# Side-chain replacements in a minibinder against a Micromonospora cellulose binding domain

The target is a cellulose binding domain-containing protein from Micromonospora.

Target sequence: MTVRTTGGGEPPTGGCRVTYAANSWSTGFTGSIAVANTGASAWPNWTLTFRFTGNQQVTQGWSAKFSQSGQQVTVTNESWNGTVAVKGSVSVGFNATYSGTNAAPVGFAVNGTPCTVN

Starting minibinder: SDRIYEVRATPRARDANGIHELTFTMRLREYADGSLSDENNPDSAMRFPPSRVRRRRVRGRRVFVARNLGVLWILRVLRQ

In silico complex, binder last:
């Protein structure tokens, strides 16, 4: 339980903020994820996790290593983009397949901390 | 007044590991203002405003080149 004092205009907590967008066609899409460090310390490396709510399958990723188990996706930094300063950000992208509705993922977290979503 | 094309689409991204792309066919709508979108997926966020679209001819074929979300889209017209 997080104890908060009244009058503290707490910004989105969790130390990260995610912007997600996709360009879809009938059977596939490109996804774009920007991850901002809104915490108090730089990240020396990062692991981003999120969950699709449908049958989306990542087939190719860039600027990060992507792995997927069922609906759960794990994204880890490359050797050149692991360091993210406070107020800094990193962007990654991927191609994926889907059928039916292509809803945005839920449950974005970085290094185990839930992110706010733009 | 809108135009519909069948295109060979190649979304392409680039990072330190090289070029990442795939190719597929789609129907592309060109609006009167010059913007482009996917005709077959009306709920798609794939809309390119006119300022992000360049028009070229390659080997006599029309090609649209557009950029969105860090991805370069090469859209080669197959038929209209």
């Amino acid at each position: 339980m997080t104890v908060r004092t009244t009058g503290g205009g707490e910004p989105p907590t969790g130390g990260c903020r995610v912007t997600y967008a996709a360009n879809s066609w009938s059977t596939g899409f490109t996804g774009s994820i920007a991850v901002a460090n809104t915490g108090a310390s730089a990240w020396p490396n990062w692991t981003l996790t999120f969950r699709f709510t449908g049958n989306q399958q990542v087939t190719q990723g860039w600027s990060a290593k992507f792995s997927q188990s069922g609906q759960q996706v794990t994204v880890t930094n490359e050797s050149w983009n692991g360091t993210v300063a406070v107020k800094g950000s990193v962007s990654v992208g991927f191609n994926a397949t889907y059928s039916g509705t292509n809803a945005a993922p839920v449950g974005f977290a970085v290094n185990g901390t839930p992110c706010t979503v733009n | 007044s809108d135009r519909i094309y069948e295109v060979r689409a190649t979304p392409r991204a680039r990072d330190a590991n090289g070029i990442h792309e795939l190719t597929f066919t789609m129907r592309l709508r060109e609006y009167a203002d010059g913007s482009l979108s996917d005709e077959n997926n009306p709920d798609s966020a794939m809309r390119f405003p006119p300022s992000r679209v360049r028009r070229r001819r390659v080997r006599g074929r029309r090609v649209f080149v557009a950029r969105n979300l860090g991805v370069l889209w090469i859209l080669r017209v197959l038929r209209q």

All structures and changes in binding here are computed predictions, with nothing measured.

## Step 1: asparagine in place of Pro11, tryptophan in place of Phe24

On the binder's first two strands, Pro11 rests against target Thr30 and Phe24 against target Trp25. The variant ranks higher in predicted binding and becomes the template, the best design so far, on which further replacements are made.

Asn11 hydrogen-bonds to target Thr30 and Asn95, while Trp24 offers target Trp25 a broader ring. Binder Glu21, Asp38 and Asn41 also gain contacts. Added polar bonding and aromatic surface may both help, but their shares cannot be separated.

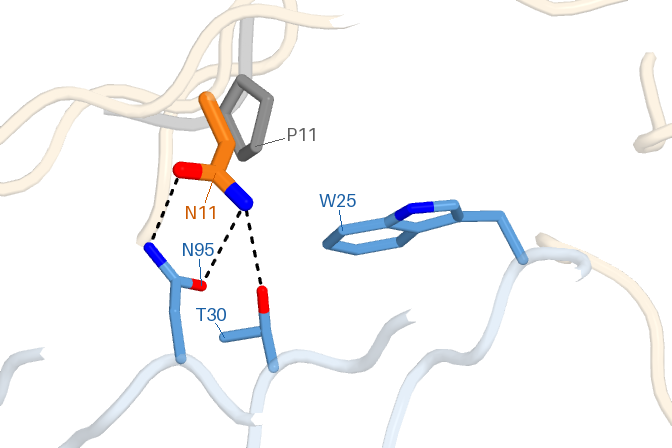
Asparagine in place of Pro11 near target Trp25, Thr30 and Asn95, with the old side chain gray, the new one orange and target residues blue. These views use one predicted model apiece and draw its polar contacts as dashes; some don't hold up in repeat predictions, and the text doesn't count them.

## Step 2: glutamate in place of Asp43, alanine in place of Leu69

Both binder positions lie in loops. Asp43 has no stable partner, whereas Leu69 covers target Ala21, Ala22, Asn23 and Ser32. This pair ranks far lower. Glu43 also finds no partner, and Ala69 only grazes target Ser32, so lost leucine packing is the likely cost.

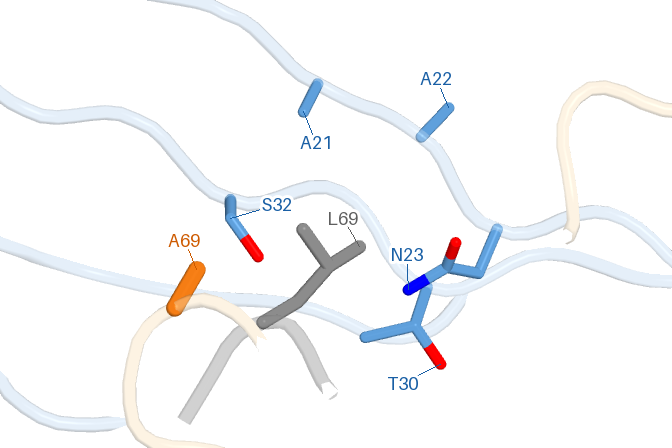
Alanine in place of Leu69, beside target Ala21, Ala22, Asn23 and Ser32.

## Step 3: tyrosine in place of Asp38, serine in place of Asp43

Binder Asp38, on the third strand, lies against target Trp25 and hydrogen-bonds to the backbone of target Ser26; Asp43 is unengaged. The result ranks far lower, with no reliable docking to inspect. Possibly tyrosine is too bulky for the site where aspartate reaches the backbone.

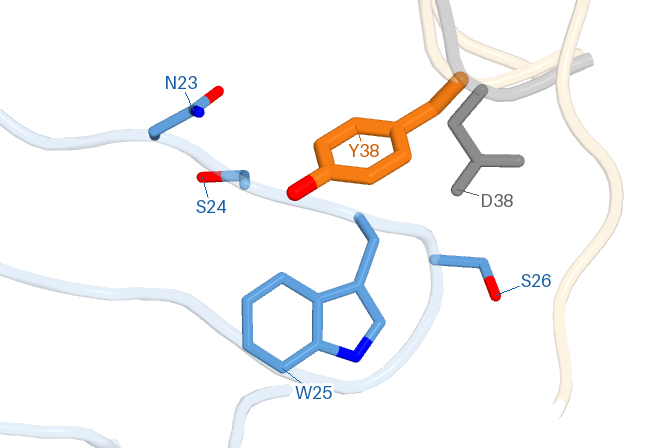
Tyrosine in place of Asp38, overlaid on the template's pose near target Trp25 and Ser26.

## Step 4: serine in place of Asn41, glycine in place of Leu69

Binder loop residue Asn41 touches target Ser26, and Leu69 spans the patch around target Ala21. The design ranks lower. Ser41 meets target Trp25 and hydrogen-bonds to target Tyr98, while the Gly69 backbone bonds to target Ser32. These contacts, with new bonds from binder Asp15 and Asn68, may partly offset the missing leucine, making the drop milder than in step 2.

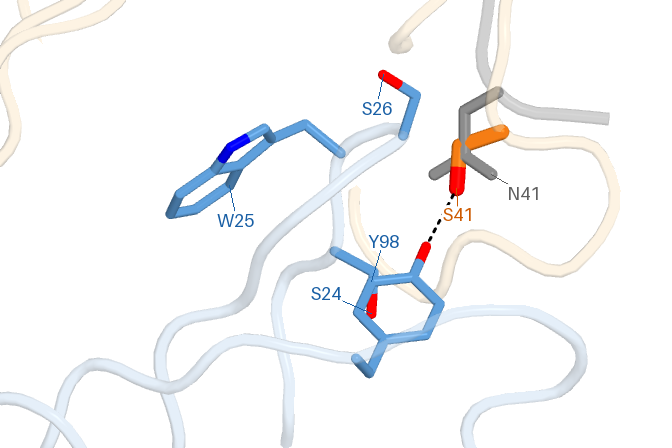
Serine in place of Asn41, with target Trp25, Ser26 and Tyr98.

## Step 5: leucine in place of both Phe48 and Trp73

Binder Phe48 brushes target Asn23 from a loop, while Trp73, on the sixth strand, lies across target Asn23, Trp25 and Thr30. With two leucines, the binder ranks far lower. Neither keeps a lasting contact, and hydrogen bonds to target Gln60, Glu78 and Asn95 disappear. Leucine probably cannot span the surface the indole covers.

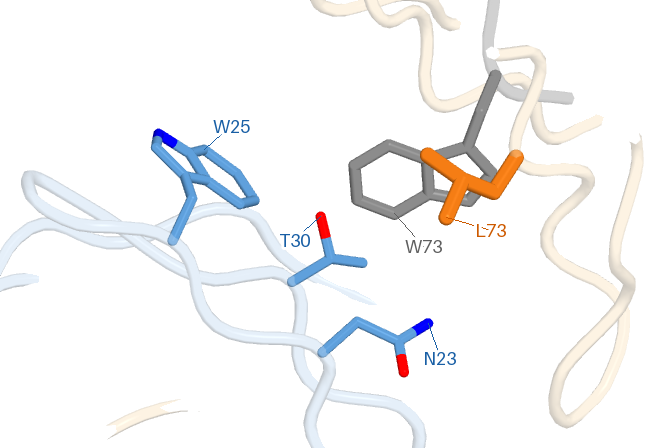
Leucine in place of Trp73, facing target Asn23, Trp25 and Thr30.

## Step 6: glutamine in place of Asn17, glutamate in place of Asp38

Each binder side chain grows by one methylene. Loop residue Asn17 hydrogen-bonds to target Glu78 and leans on target Trp80; Asp38 holds the target Ser26 backbone. The variant ranks far lower.

Glu38 keeps that bond and adds one to the serine's side chain, but Gln17 scarcely meets either partner. The loop may need asparagine's exact reach, though strain at Glu38 is also possible.

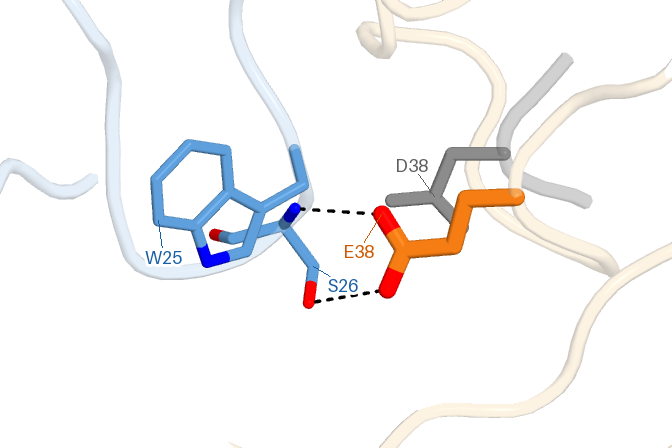
Glutamate in place of Asp38, next to target Trp25 and Ser26.

## Step 7: proline in place of Ala13, arginine in place of Met46

Binder Ala13, on the first strand, contacts target Trp62. Loop residue Met46 lies against target Asn23 and Trp25 and pairs its backbone with that of target Ser24. The combination ranks far lower and cannot be placed with confidence. Proline may disrupt the strand, or arginine's charge may be awkward to bury.

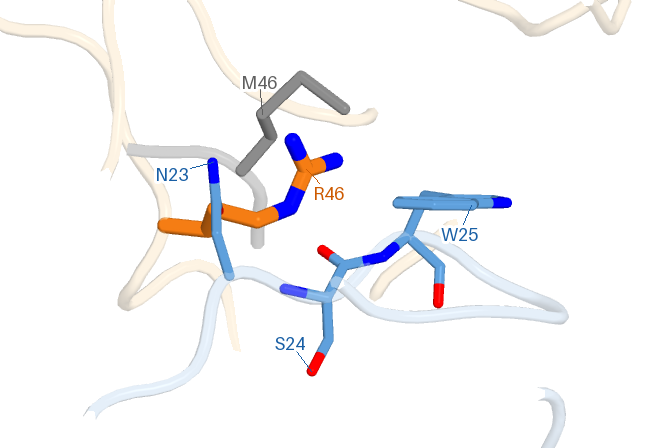
Arginine in place of Met46, overlaid on the template's pose by target Asn23, Ser24 and Trp25.

## Step 8: glycine in place of Ala45, phenylalanine in place of Met46

Binder Ala45 skims target Asn23 and Ser24, and neighboring Met46 follows the target strand from Asn23 to Trp25. This design ranks higher and becomes the template.

Gly45 stays peripheral. Phe46 keeps methionine's contacts, adds packing against target Ser24 and makes a backbone hydrogen bond to target Asn23. Binder Leu69 also reaches target Thr30. A rigid, flat ring plausibly suits this strand surface, with glycine perhaps letting the loop adjust.

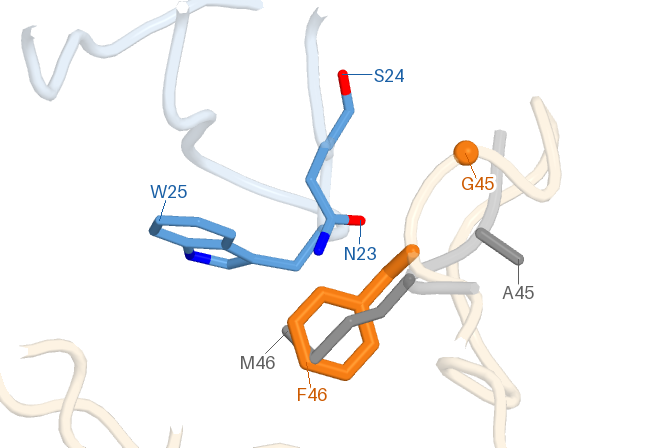
Phenylalanine in place of Met46 and glycine in place of Ala45, along target Asn23, Ser24 and Trp25.

## Step 9: valine in place of both Ala16 and Leu22

Binder Ala16 meets target Trp80 from a loop, and Leu22, on the second strand, sits against target Trp25 and Asn95. The double valine ranks far lower, and its placement is uncertain. Valine may be too short at position 22 or too wide at 16.

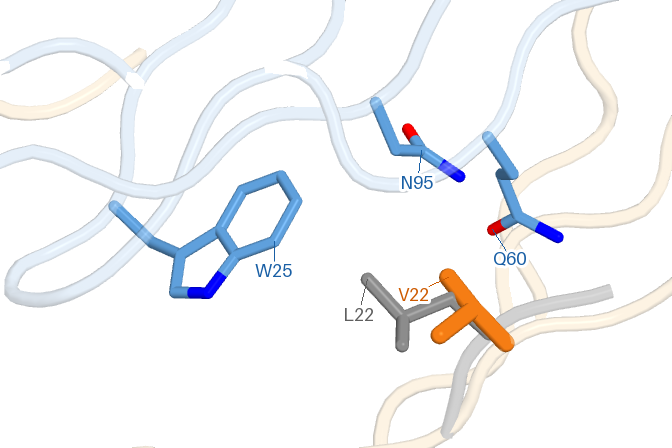
Valine in place of Leu22, overlaid on the template's pose near target Trp25, Gln60 and Asn95.

## Step 10: proline in place of Asp38, methionine in place of Phe46

Together, binder Asp38 and Phe46 grip the target from Asn23 to Ser26. The variant ranks far lower. It docks differently, with both new residues on target Trp62 and Met46 also on target Gln60. Since earlier templates accommodate methionine, suspicion falls mainly on proline, which removes a hydrogen-bonding side chain and may distort the strand.

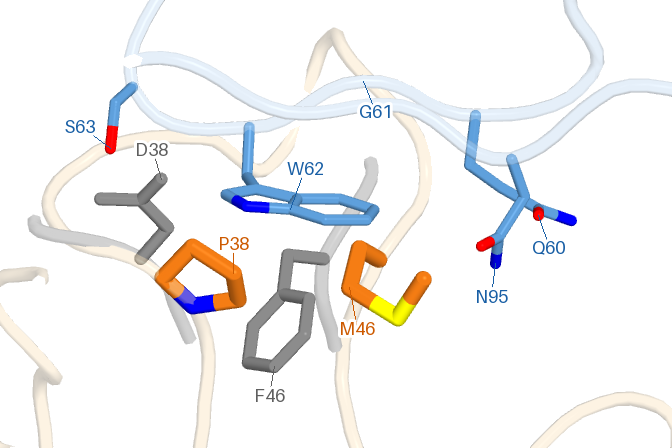
Methionine in place of Phe46 and proline in place of Asp38 near target Gln60 and Trp62, with the template laid onto the new pose.

## Step 11: leucine in place of Asp43, serine in place of Gly45

Binder Asp43 has no regular partner, and Gly45 only brushes target Asn23 and Ser24. The ranking is essentially unchanged, so the template stays. Leu43 remains unengaged, suggesting a tolerant position. Ser45 hydrogen-bonds to the backbone of target Ala22 and Ser24; the contacts do not explain why this brings no gain.

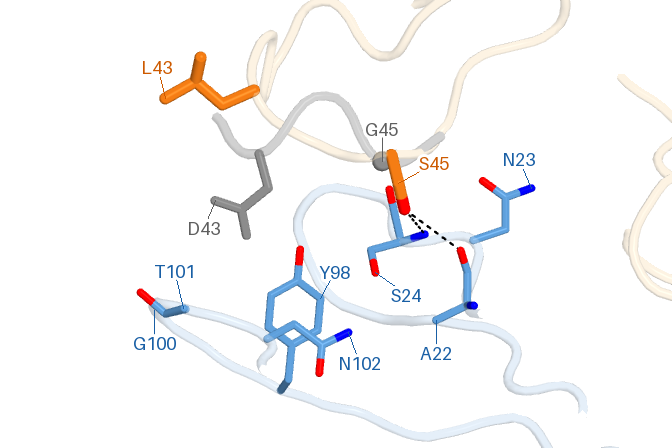
Serine in place of Gly45 and leucine in place of Asp43, with target Ala22, Asn23, Ser24 and Tyr98.

## Step 12: tyrosine in place of Leu22, serine in place of Asp43

Binder Leu22 nestles against target Trp25 and Asn95, while Asp43 holds nothing. This pairing ranks far lower and yields no dependable complex. Given the apparent tolerance at position 43, tyrosine's large, polar-tipped ring is the likelier problem.

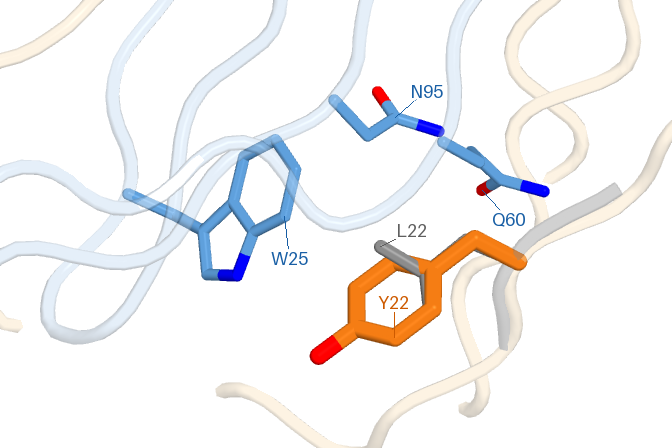
Tyrosine in place of Leu22, overlaid on the template's pose beside target Trp25, Gln60 and Asn95.

## Step 13: aspartate in place of Asn11, proline in place of Asn17

These binder asparagines supply hydrogen bonds, Asn11 to target Thr30 and Asn95, and Asn17 to target Glu78. Without them the design ranks far lower, and its docking is unresolved. Neither new side chain normally donates a hydrogen bond, which could matter at both sites, and proline may also reshape the loop.

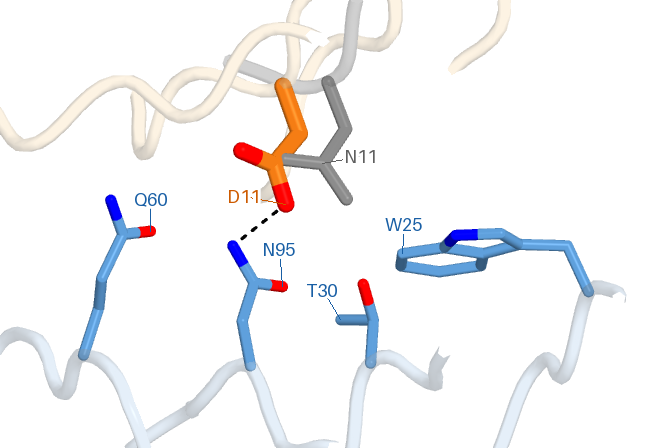
Aspartate in place of Asn11, with target Trp25, Thr30, Gln60 and Asn95.

## Step 14: phenylalanine in place of both Leu22 and Asn41

Binder Leu22 contacts target Trp25 and Asn95; Asn41 now only skirts target Trp25, Ser26 and Tyr98. The variant ranks far lower, with no trustworthy placement. Phenylalanine lacks tyrosine's hydroxyl, hinting that ring shape is the trouble at position 22, although Phe41 could contribute.

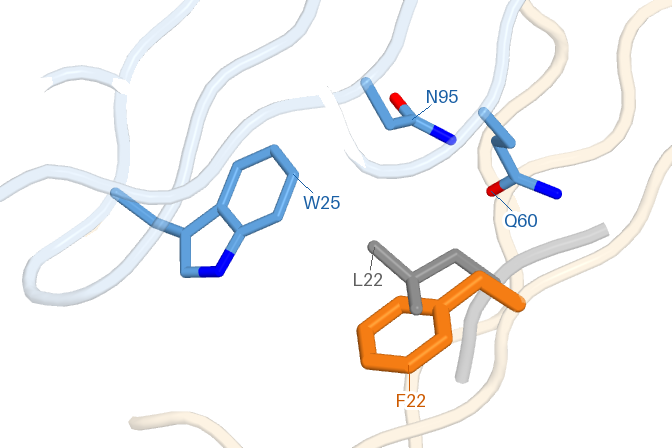
Phenylalanine in place of Leu22, overlaid on the template's pose near target Trp25, Gln60 and Asn95.

## Step 15: threonine in place of Leu22, methionine in place of Phe46

Binder Leu22 and Phe46 both press against target Trp25. Changing them gives a far lower rank and no convincing complex. Methionine undoes part of step 8, and short, polar threonine probably fills leucine's space poorly.

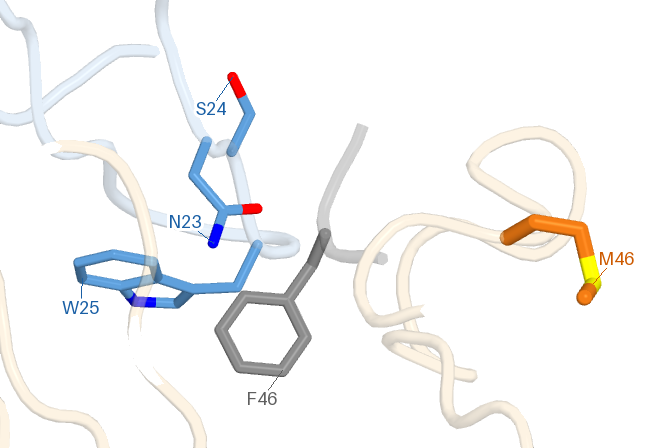
Methionine in place of Phe46, overlaid on the template's pose along target Asn23, Ser24 and Trp25.

## Step 16: leucine in place of Asp15, glycine in place of Asp38

Both binder aspartates bond to target backbone, Asp15 at Ser63 and Asp38 at Ser26. From its loop, Asp15 also touches target Trp80 and sits near the like charge of target Glu78. The design ranks far lower and lacks a reliable docking. Losing two anchors presumably outweighs any relief from charge repulsion.

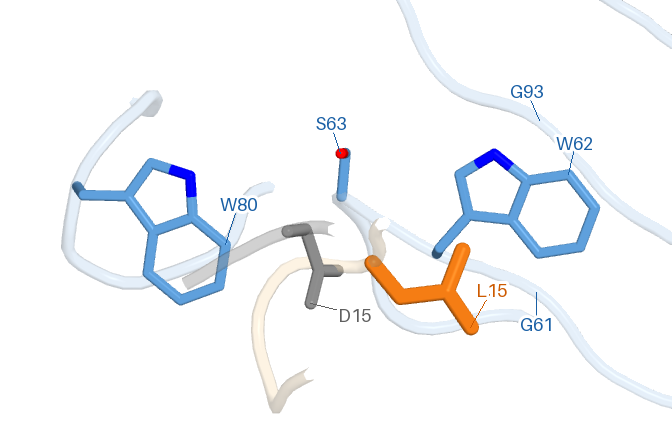
Leucine in place of Asp15, overlaid on the template's pose by target Trp62, Ser63 and Trp80.

## Step 17: glutamine in place of Ala16, leucine in place of Asp38

Binder Ala16 rests on target Trp80, and Asp38 engages target Trp25 and Ser26. The outcome is a far lower rank. The binder shifts to another pose, where neither new residue holds a contact. Leucine resembles aspartate in shape, but its side chain cannot hydrogen-bond, which may explain the shift.

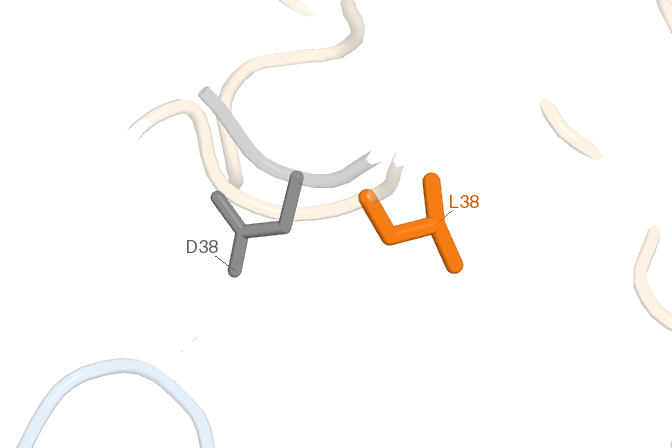
Leucine in place of Asp38, with the template laid onto the new pose and no target residue near enough to draw.

## Step 18: tyrosine in place of Phe46, arginine in place of Trp73

Binder Phe46 and Trp73 both contact target Asn23 and Trp25, and Trp73 also covers target Thr30. This variant ranks far lower. Tyr46 retains the packing but loses the hydrogen bond to target Asn23. Arg73 bonds to that residue but provides none of the indole's packing, probably the larger loss, in line with step 5.

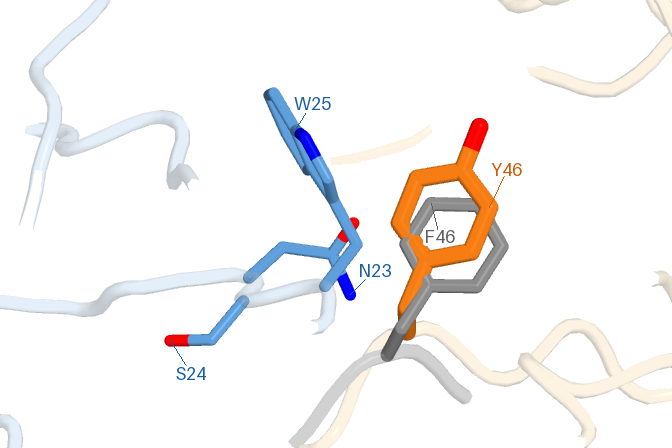
Tyrosine in place of Phe46, against target Asn23, Ser24 and Trp25.

## Step 19: glutamine in place of Ala16, tyrosine in place of Asn41

Binder Ala16 touches target Trp80, while Asn41 makes only glancing contacts around target Ser26. The variant ranks about level with the template, which is kept. Gln16 still meets target Trp80, and Tyr41 settles against target Ser26. Glutamine thus seems acceptable, pointing to Leu38 as the main cost in step 17.

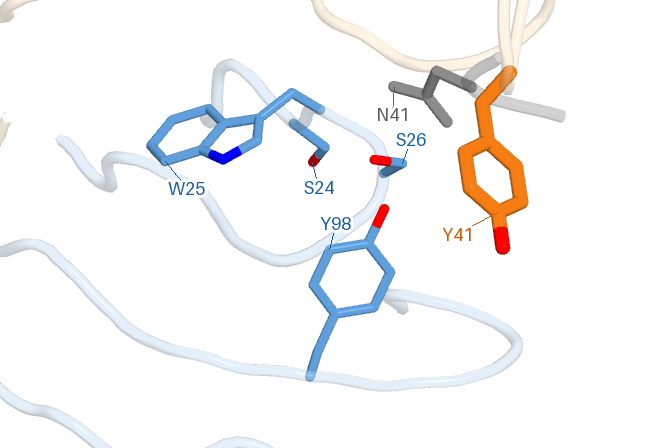
Tyrosine in place of Asn41, near target Trp25, Ser26 and Tyr98.

## The final design and what the target asks of a binder

The best design is the template from step 8, which ranks far higher than the start and has a confidently predicted interface. It carries asparagine in place of Pro11, tryptophan in place of Phe24, glycine in place of Ala45 and phenylalanine in place of Met46.

Final sequence: SDRIYEVRATNRARDANGIHELTWTMRLREYADGSLSDENNPDSGFRFPPSRVRRRRVRGRRVFVARNLGVLWILRVLRQ

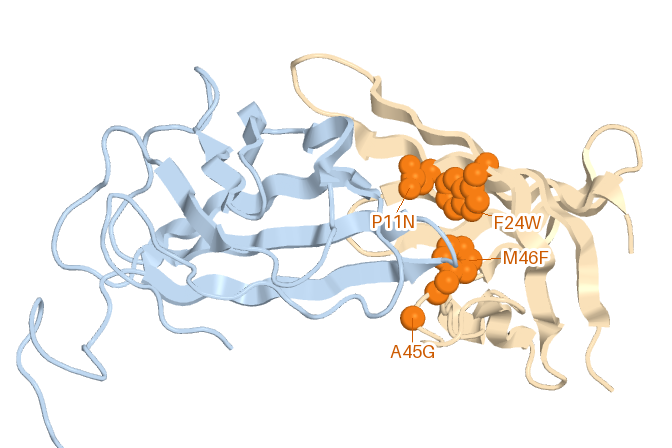
The final complex, with the target pale blue, the binder pale orange and side chains that differ from the start as orange spheres.

Because replacements come in pairs, preferences at single positions are inferences. The predictions favor surrounding target Trp25 and its strand with nonpolar surface: aromatic rings at binder positions 24, 46 and 73, leucine at 22, and another leucine at 69 to cover the neighboring patch around target Ala21 and Ser32.

Around that core, they favor short hydrogen-bonding side chains: binder Asn11 for target Thr30 and Asn95, Asn17 for target Glu78, and Asp15 and Asp38 for the target backbone at Ser63 and Ser26. Binder Ala13, His20 and Val71 cover target Trp62, while the binder loop from 15 to 17 lies on target Trp80.

Binder positions 16, 41, 43 and 45 appear to allow some variety. The predictions disfavor shrinking binder Leu69, giving up the ring at 73, putting aromatic or short branched residues at 22, and altering the polar anchors, even conservatively. Every variant that replaces binder Leu22 or Asp38, or introduces a proline, ranks far lower in predicted binding.